# Mutational analysis of a nanobody designed against UPF0102 protein FDZ69_08450

The target was the bacterial UPF0102 protein FDZ69_08450: MTEARLSLGRLGEDLAVRHLEQRGFTILARNHRTPVGELDIVARDRSHLLFIEVKTRRSTAFGVPAEAVGARKQRQIVRAAQWYLASRRFPDLQPRFDVIAVIAGRGEPAVTHIANAFGL

The starting nanobody, numbered sequentially along its chain, was: QVQLQESGGGLVEAGGSLRLSCLGSGLISSLDGMGWFRQAPGKEREFVASIYFDDGATNYADSVKGRFTISRDNAKNTVYLQMSSLKPEDTAVYYCAGMSRSLRWVWGQGTQVTVSS

In silico complex, binder last:
């Protein structure tokens, strides 16, 4: 993984966190590692526990839509969420899997939050 | 609902081997996989090993890699933990765990493993 790609990913996650905080979500974890994979952001509000995948690009040209998460990655995220909950209890929260797509081009970054991007 | 029952725990000397079994009953089709955790006195419960049913993927804690092997007998709804080269620090209550796709965990009652020096 190149230094430039690591820097873009960190920028995207920082923007996603700011987006979430500005909207009243509480950040519970970032880059949470489990035996089966990593969770980019775990957050909550009054009613939901959010497992958030952050997708960052410099532009929308070519390739899959920024918000798309393939089936293998969805499985990995669900498994990692299971592991996050092995030692943590949130009895009043419903799990939800979101995607935050960040386009970090030359101008103001574009942040798109897709709630319930995929299900269990 | 799913119920998990561990067996095979006991006292074993350092360097020895032991095989734990976990029998699942009830709605086993609701599980994505099963695994093992352990808890020594005064310590937090820690991950040991896991196996996913759909692709057979296994994962191990670094502290047990090369010494422990998880496996599954689909016909008997049973998951095994083969432990070898046991050390006193492996002493713990070992819990079988089921991983539901609904993000809920199912836990067994635990079986004691004691490794004497």

All structures and outcomes were computational predictions, and none was measured in the laboratory.

(1) The W105→K substitution in the nanobody's CDR3 was predicted to reduce affinity sharply. In the starting design, which served as the first template, W105 lay against target Q82, W83 and A86 and hydrogen-bonded to the Q82 backbone. With lysine, no reliable binding mode emerged, suggesting that a flexible, charged chain could not replace the broad indole ring.

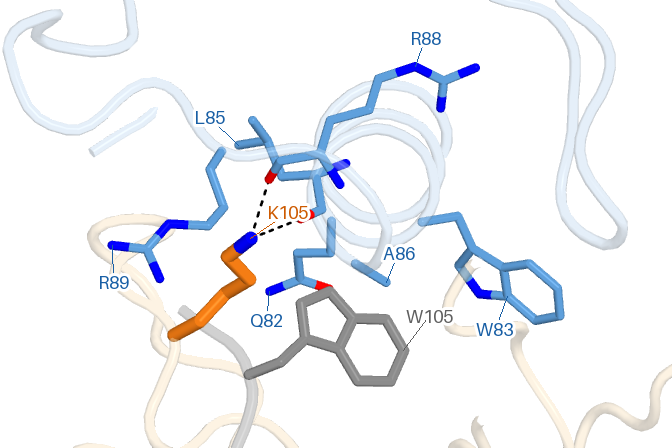
W105→K near target Q82, W83, L85 and A86, with the old side chain in gray, the new one in orange and target residues in blue. Only one of the repeated predictions is pictured each time, with dashes for its possible hydrogen bonds; the text counts only contacts that most of the models share.

(2) The Y52→W variant, altered in CDR2, was modelled as a far weaker binder than the template. Y52 had rested against target V36 and R79 and formed a hydrogen bond with target W83. The variant could not be placed with confidence, perhaps because tryptophan is bulkier and lacks the tyrosine hydroxyl.

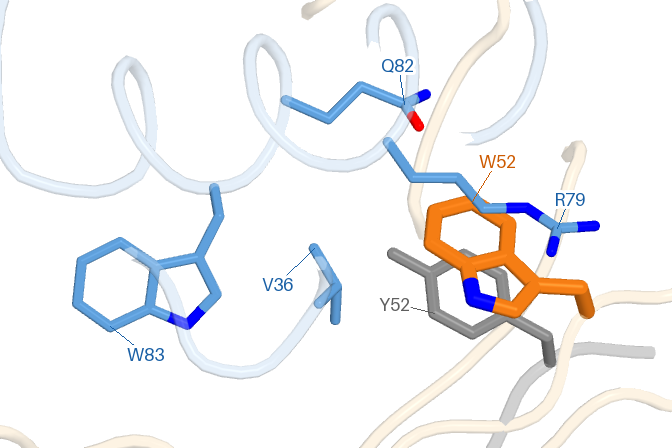
Y52→W beside target V36, R79, Q82 and W83.

(3) Given Y52→F + W105→Y, the variant was expected to fall far short of the template in binding. Both positions stayed aromatic, but the first lost the hydroxyl that bonded to target W83, and the second lost the indole that bonded to target Q82. No dependable complex resulted, and the two effects could not be separated here.

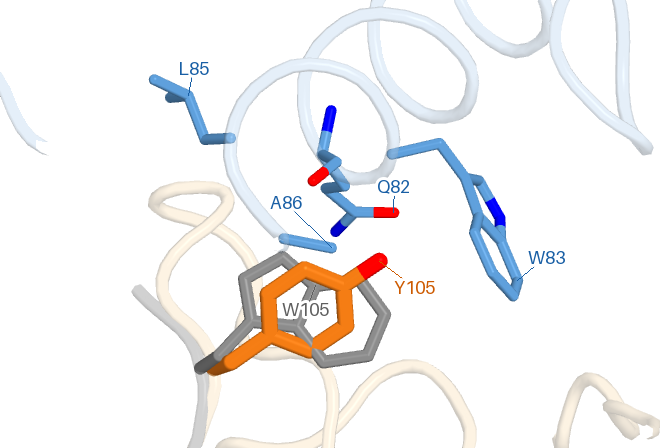
W105→Y, overlaid on the template's pose, with target Q82, W83, L85 and A86.

(4) The S102→N substitution in CDR3 was predicted to enhance affinity. Both side chains only grazed target L120, but contacts around target Q82 shifted: it gained packing from binder M99 and a hydrogen bond from the binder R104 backbone, while losing its bond to binder D32. The benefit may therefore have come from a better-seated loop. This variant became the template.

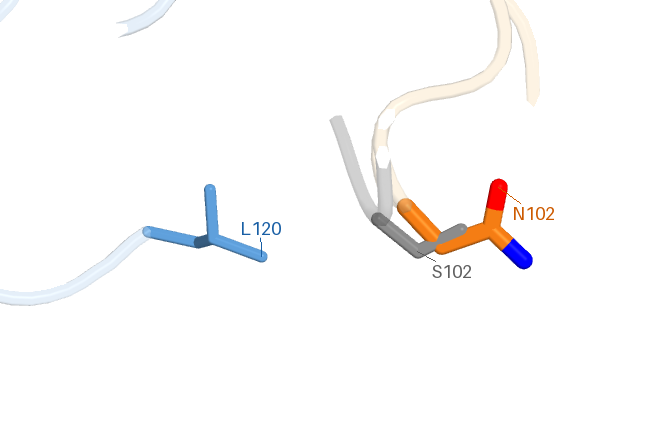
S102→N next to target L120.

(5) Built from the new template, the Y52→E variant was computed to be much the weaker binder. Glutamate formed a salt bridge with target R79 but gave up the tyrosine's packing and hydrogen bond. Binder D54 and D55 also lost their bridges to R79, and binder M99 its contact with target Q82. The added charge apparently competed with existing ion pairs without making up for the ring.

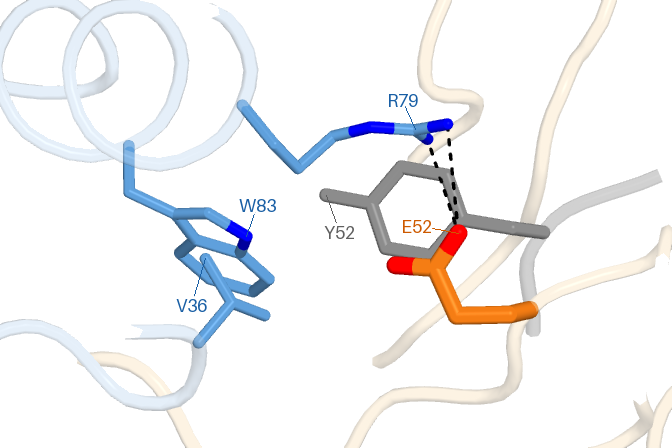
Y52→E with target V36, R79 and W83.

(6) With D55→S + M99→A, the variant was expected to bind less well than the template. In CDR2, serine lost the aspartate's salt bridges to target R75 and R79. In CDR3, methionine had covered target Q82 and W83, whereas alanine scarcely reached Q82. Target Q82 also traded its hydrogen bond with binder R104 for one with binder D32. Either mutation could have caused the decline.

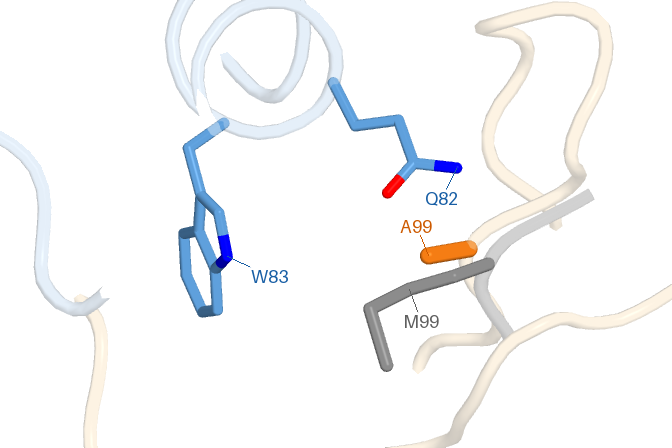
M99→A facing target Q82 and W83.

(7) The R104→H substitution in CDR3 was predicted to be roughly neutral for affinity and was not retained. Both residues hydrogen-bonded to target Q82 through their backbone, which probably explained why the side chain could be exchanged.

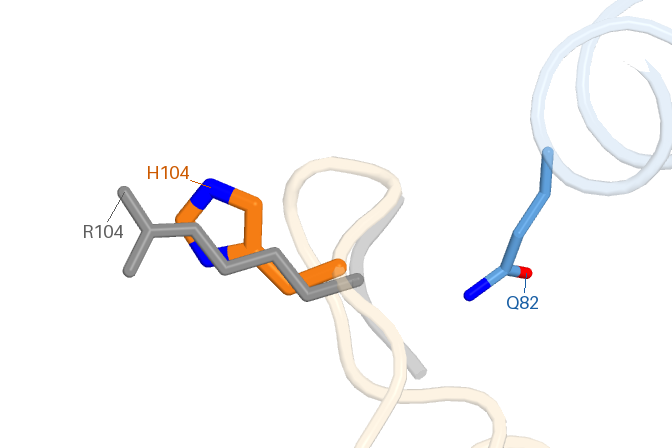
R104→H alongside target Q82.

(8) The M99→Q variant was modelled as binding far more weakly than the template. Although similar to methionine in length, glutamine only brushed target Q82 and W83, and Q82 again switched its hydrogen bond from binder R104 to D32. The position thus seemed to need nonpolar character as well as reach.

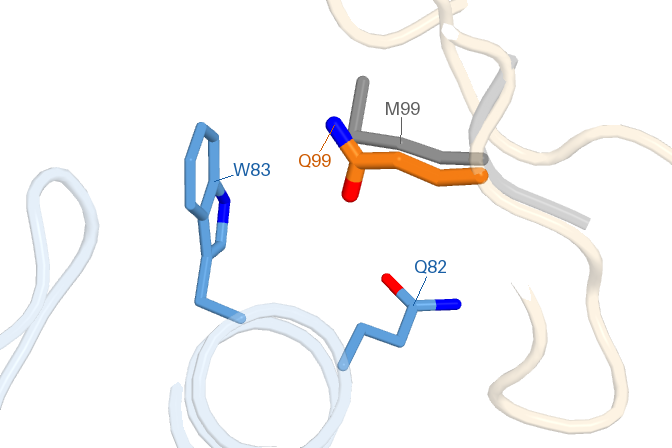
M99→Q facing target Q82 and W83.

(9) Given Y52→R, binding was expected to fall well below that of the template. The tyrosine's contacts with target V36, R79 and W83 gave way to an uncertain placement of the whole nanobody. Losing the ring and bringing a positive charge close to R79 were both plausible causes.

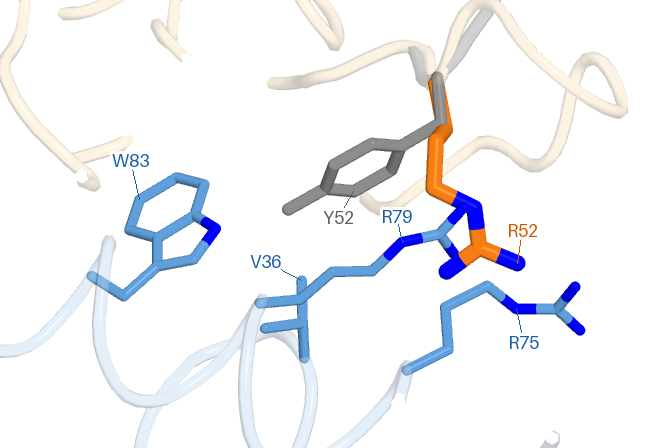
Y52→R, overlaid on the template's pose, with target V36, R75, R79 and W83.

(10) The Y52→F substitution was predicted to lower affinity greatly. Phenylalanine still lay against target V36 and R79 but could not hydrogen-bond to target W83. Binder W105 also lost its packing with W83, and binder M99 and R104 their contacts with target Q82. Since only the hydroxyl had been removed, that group appeared to hold the wider interface in register, and its absence may have been enough to account for variant 3.

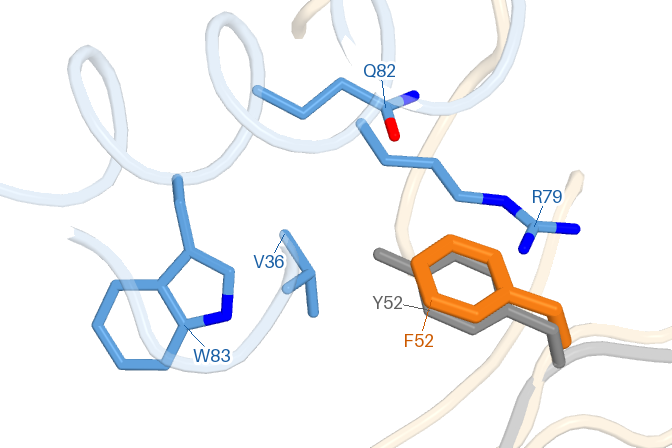
Y52→F among target V36, R79, Q82 and W83.

(11) The D32→E variant, altered in CDR1, was computed to be a stronger binder than the template. D32 had no persistent target contact in that template, and the longer glutamate made only a glancing one with target Q82. These contacts did not readily explain the gain. The mutation was carried forward together with N102.

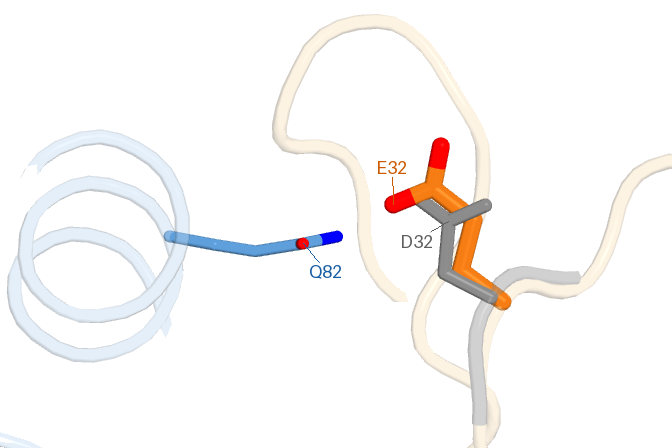
D32→E near target Q82.

(12) With Y52→R introduced into this updated template, the variant was expected to bind far less well. As in variant 9, the tyrosine's interactions with target V36, R79 and W83 were replaced by no credible binding mode, so the glutamate at binder position 32 had evidently not made arginine tolerable.

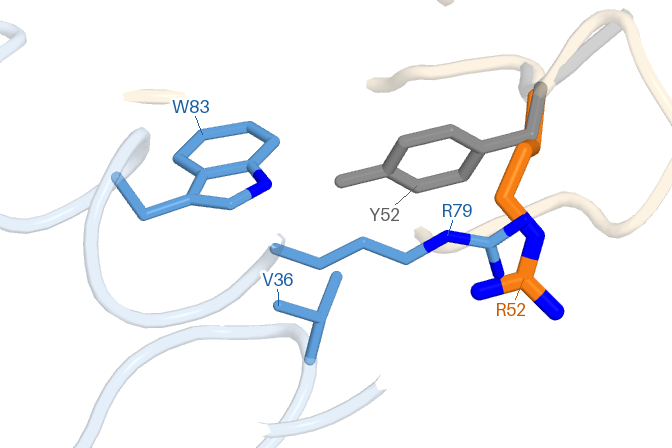
Y52→R, overlaid on the template's pose, with target V36, R79 and W83.

(13) The A57→S + R101→E substitutions were predicted to enhance affinity. A57 in CDR2 had lightly touched target R79, whereas serine made no lasting contact, and neither did either residue at CDR3 position 101. Elsewhere, salt bridges formed from binder E32 to target R79 and from binder D54 to target R75. Binder D55 lost its bridge to R79, and binder N59 its hydrogen bond to the target P35 backbone. The pair may have acted indirectly by rearranging these charges, and both mutations entered the template.

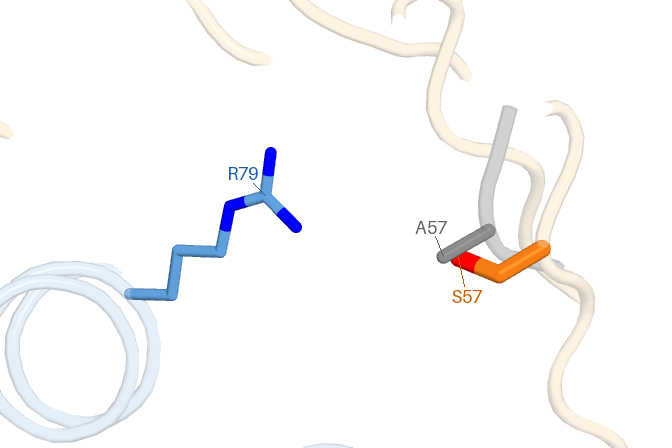
A57→S near target R79.

(14) The E32→W + D54→E variant was modelled as a weaker binder than its template. Tryptophan settled against target V78 at the cost of the salt bridge to target R79. Glutamate at binder position 54 kept the bridge to R79 but lost that to target R75, while binder D55 regained R79. Poorer pairing with the arginines was a possible cause, although neither mutation was tested alone.

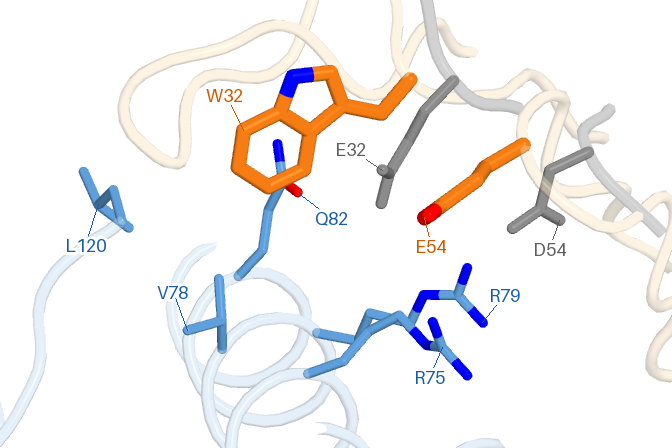
E32→W + D54→E with target R75, V78, R79, Q82 and L120.

(15) Given M34→V + E101→R, the variant was expected to roughly equal the template in binding. Neither position, in CDR1 and CDR3 respectively, engaged the target consistently before or after, although binder D54 lost its bridge to target R75. That bridge and the negative charge at 101 therefore seemed dispensable, unless the valine compensated for them. The template was kept.

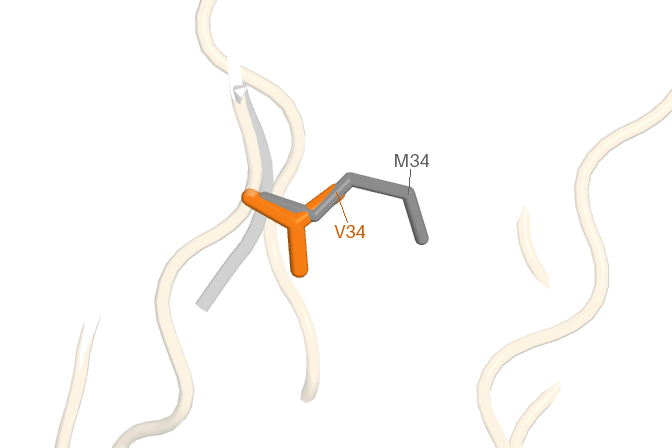
M34→V, with no target residue near enough to be drawn.

(16) The Y52→M + W105→F substitutions were predicted to reduce affinity severely. Both replacements were hydrophobic, but neither side chain could supply the original hydrogen bonds, from Y52 to target W83 and from W105 to the target Q82 backbone. No trustworthy complex was obtained. The result agreed with earlier changes at both positions, though it could not be apportioned between them.

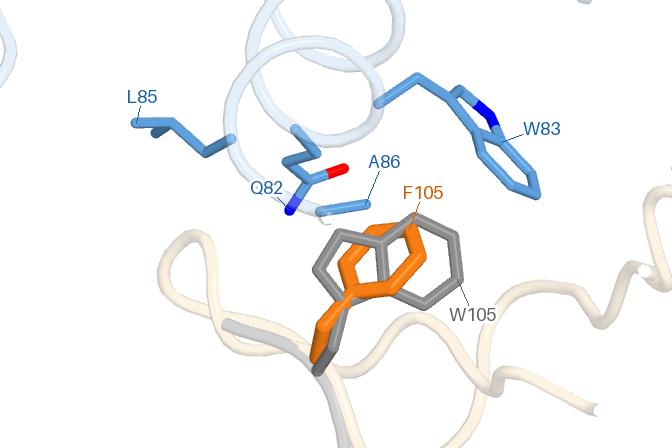
W105→F with target Q82, W83, L85 and A86.

The best design was variant 13, which carried D32→E + A57→S + R101→E + S102→N and was predicted to bind far better than the starting nanobody, with a confidently modelled interface.

Its sequence was: QVQLQESGGGLVEAGGSLRLSCLGSGLISSLEGMGWFRQAPGKEREFVASIYFDDGSTNYADSVKGRFTISRDNAKNTVYLQMSSLKPEDTAVYYCAGMSENLRWVWGQGTQVTVSS

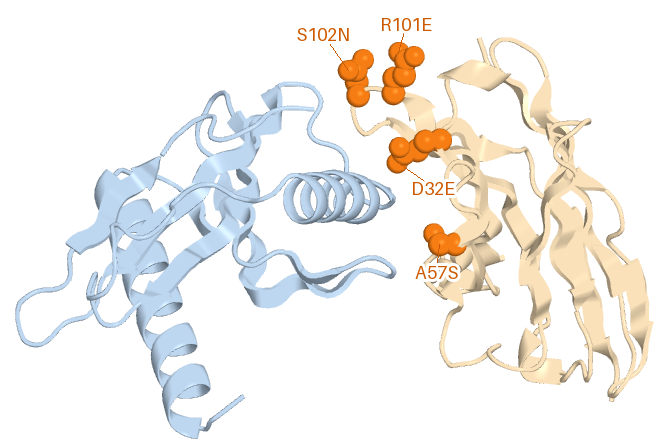
The final complex, with the target in pale blue, the nanobody in pale orange and the side chains that differ from the start as orange spheres.

Overall, the predictions favored a binder that surrounded W83, on a target helix, with aromatic and other nonpolar side chains. Binder position 52 called for tyrosine, apparently for its hydroxyl as well as its ring, while tryptophan was preferred at 105 and methionine at 99. Binder F37, F47 and S50 completed the packing around W83, binder F47 and N59 met target P35, and binder L103 lay against target Q82, L85, P95 and L120. These supporting positions were never varied, so their preferences remained untested.

Around this core, the predictions favored acidic side chains facing target R75 and R79, supplied in the best design by E32 and D54. They also favored a CDR3 whose backbone hydrogen-bonded to target Q82 at positions 100 and 104, with either arginine or histidine accepted at 104. All the predicted gains came from mutations at positions with little or no direct contact at the time. The changes to avoid were replacing Y52 or W105, placing a polar residue at 99, and, less certainly because those mutations came in pairs, removing acidic groups from around the target's two arginines.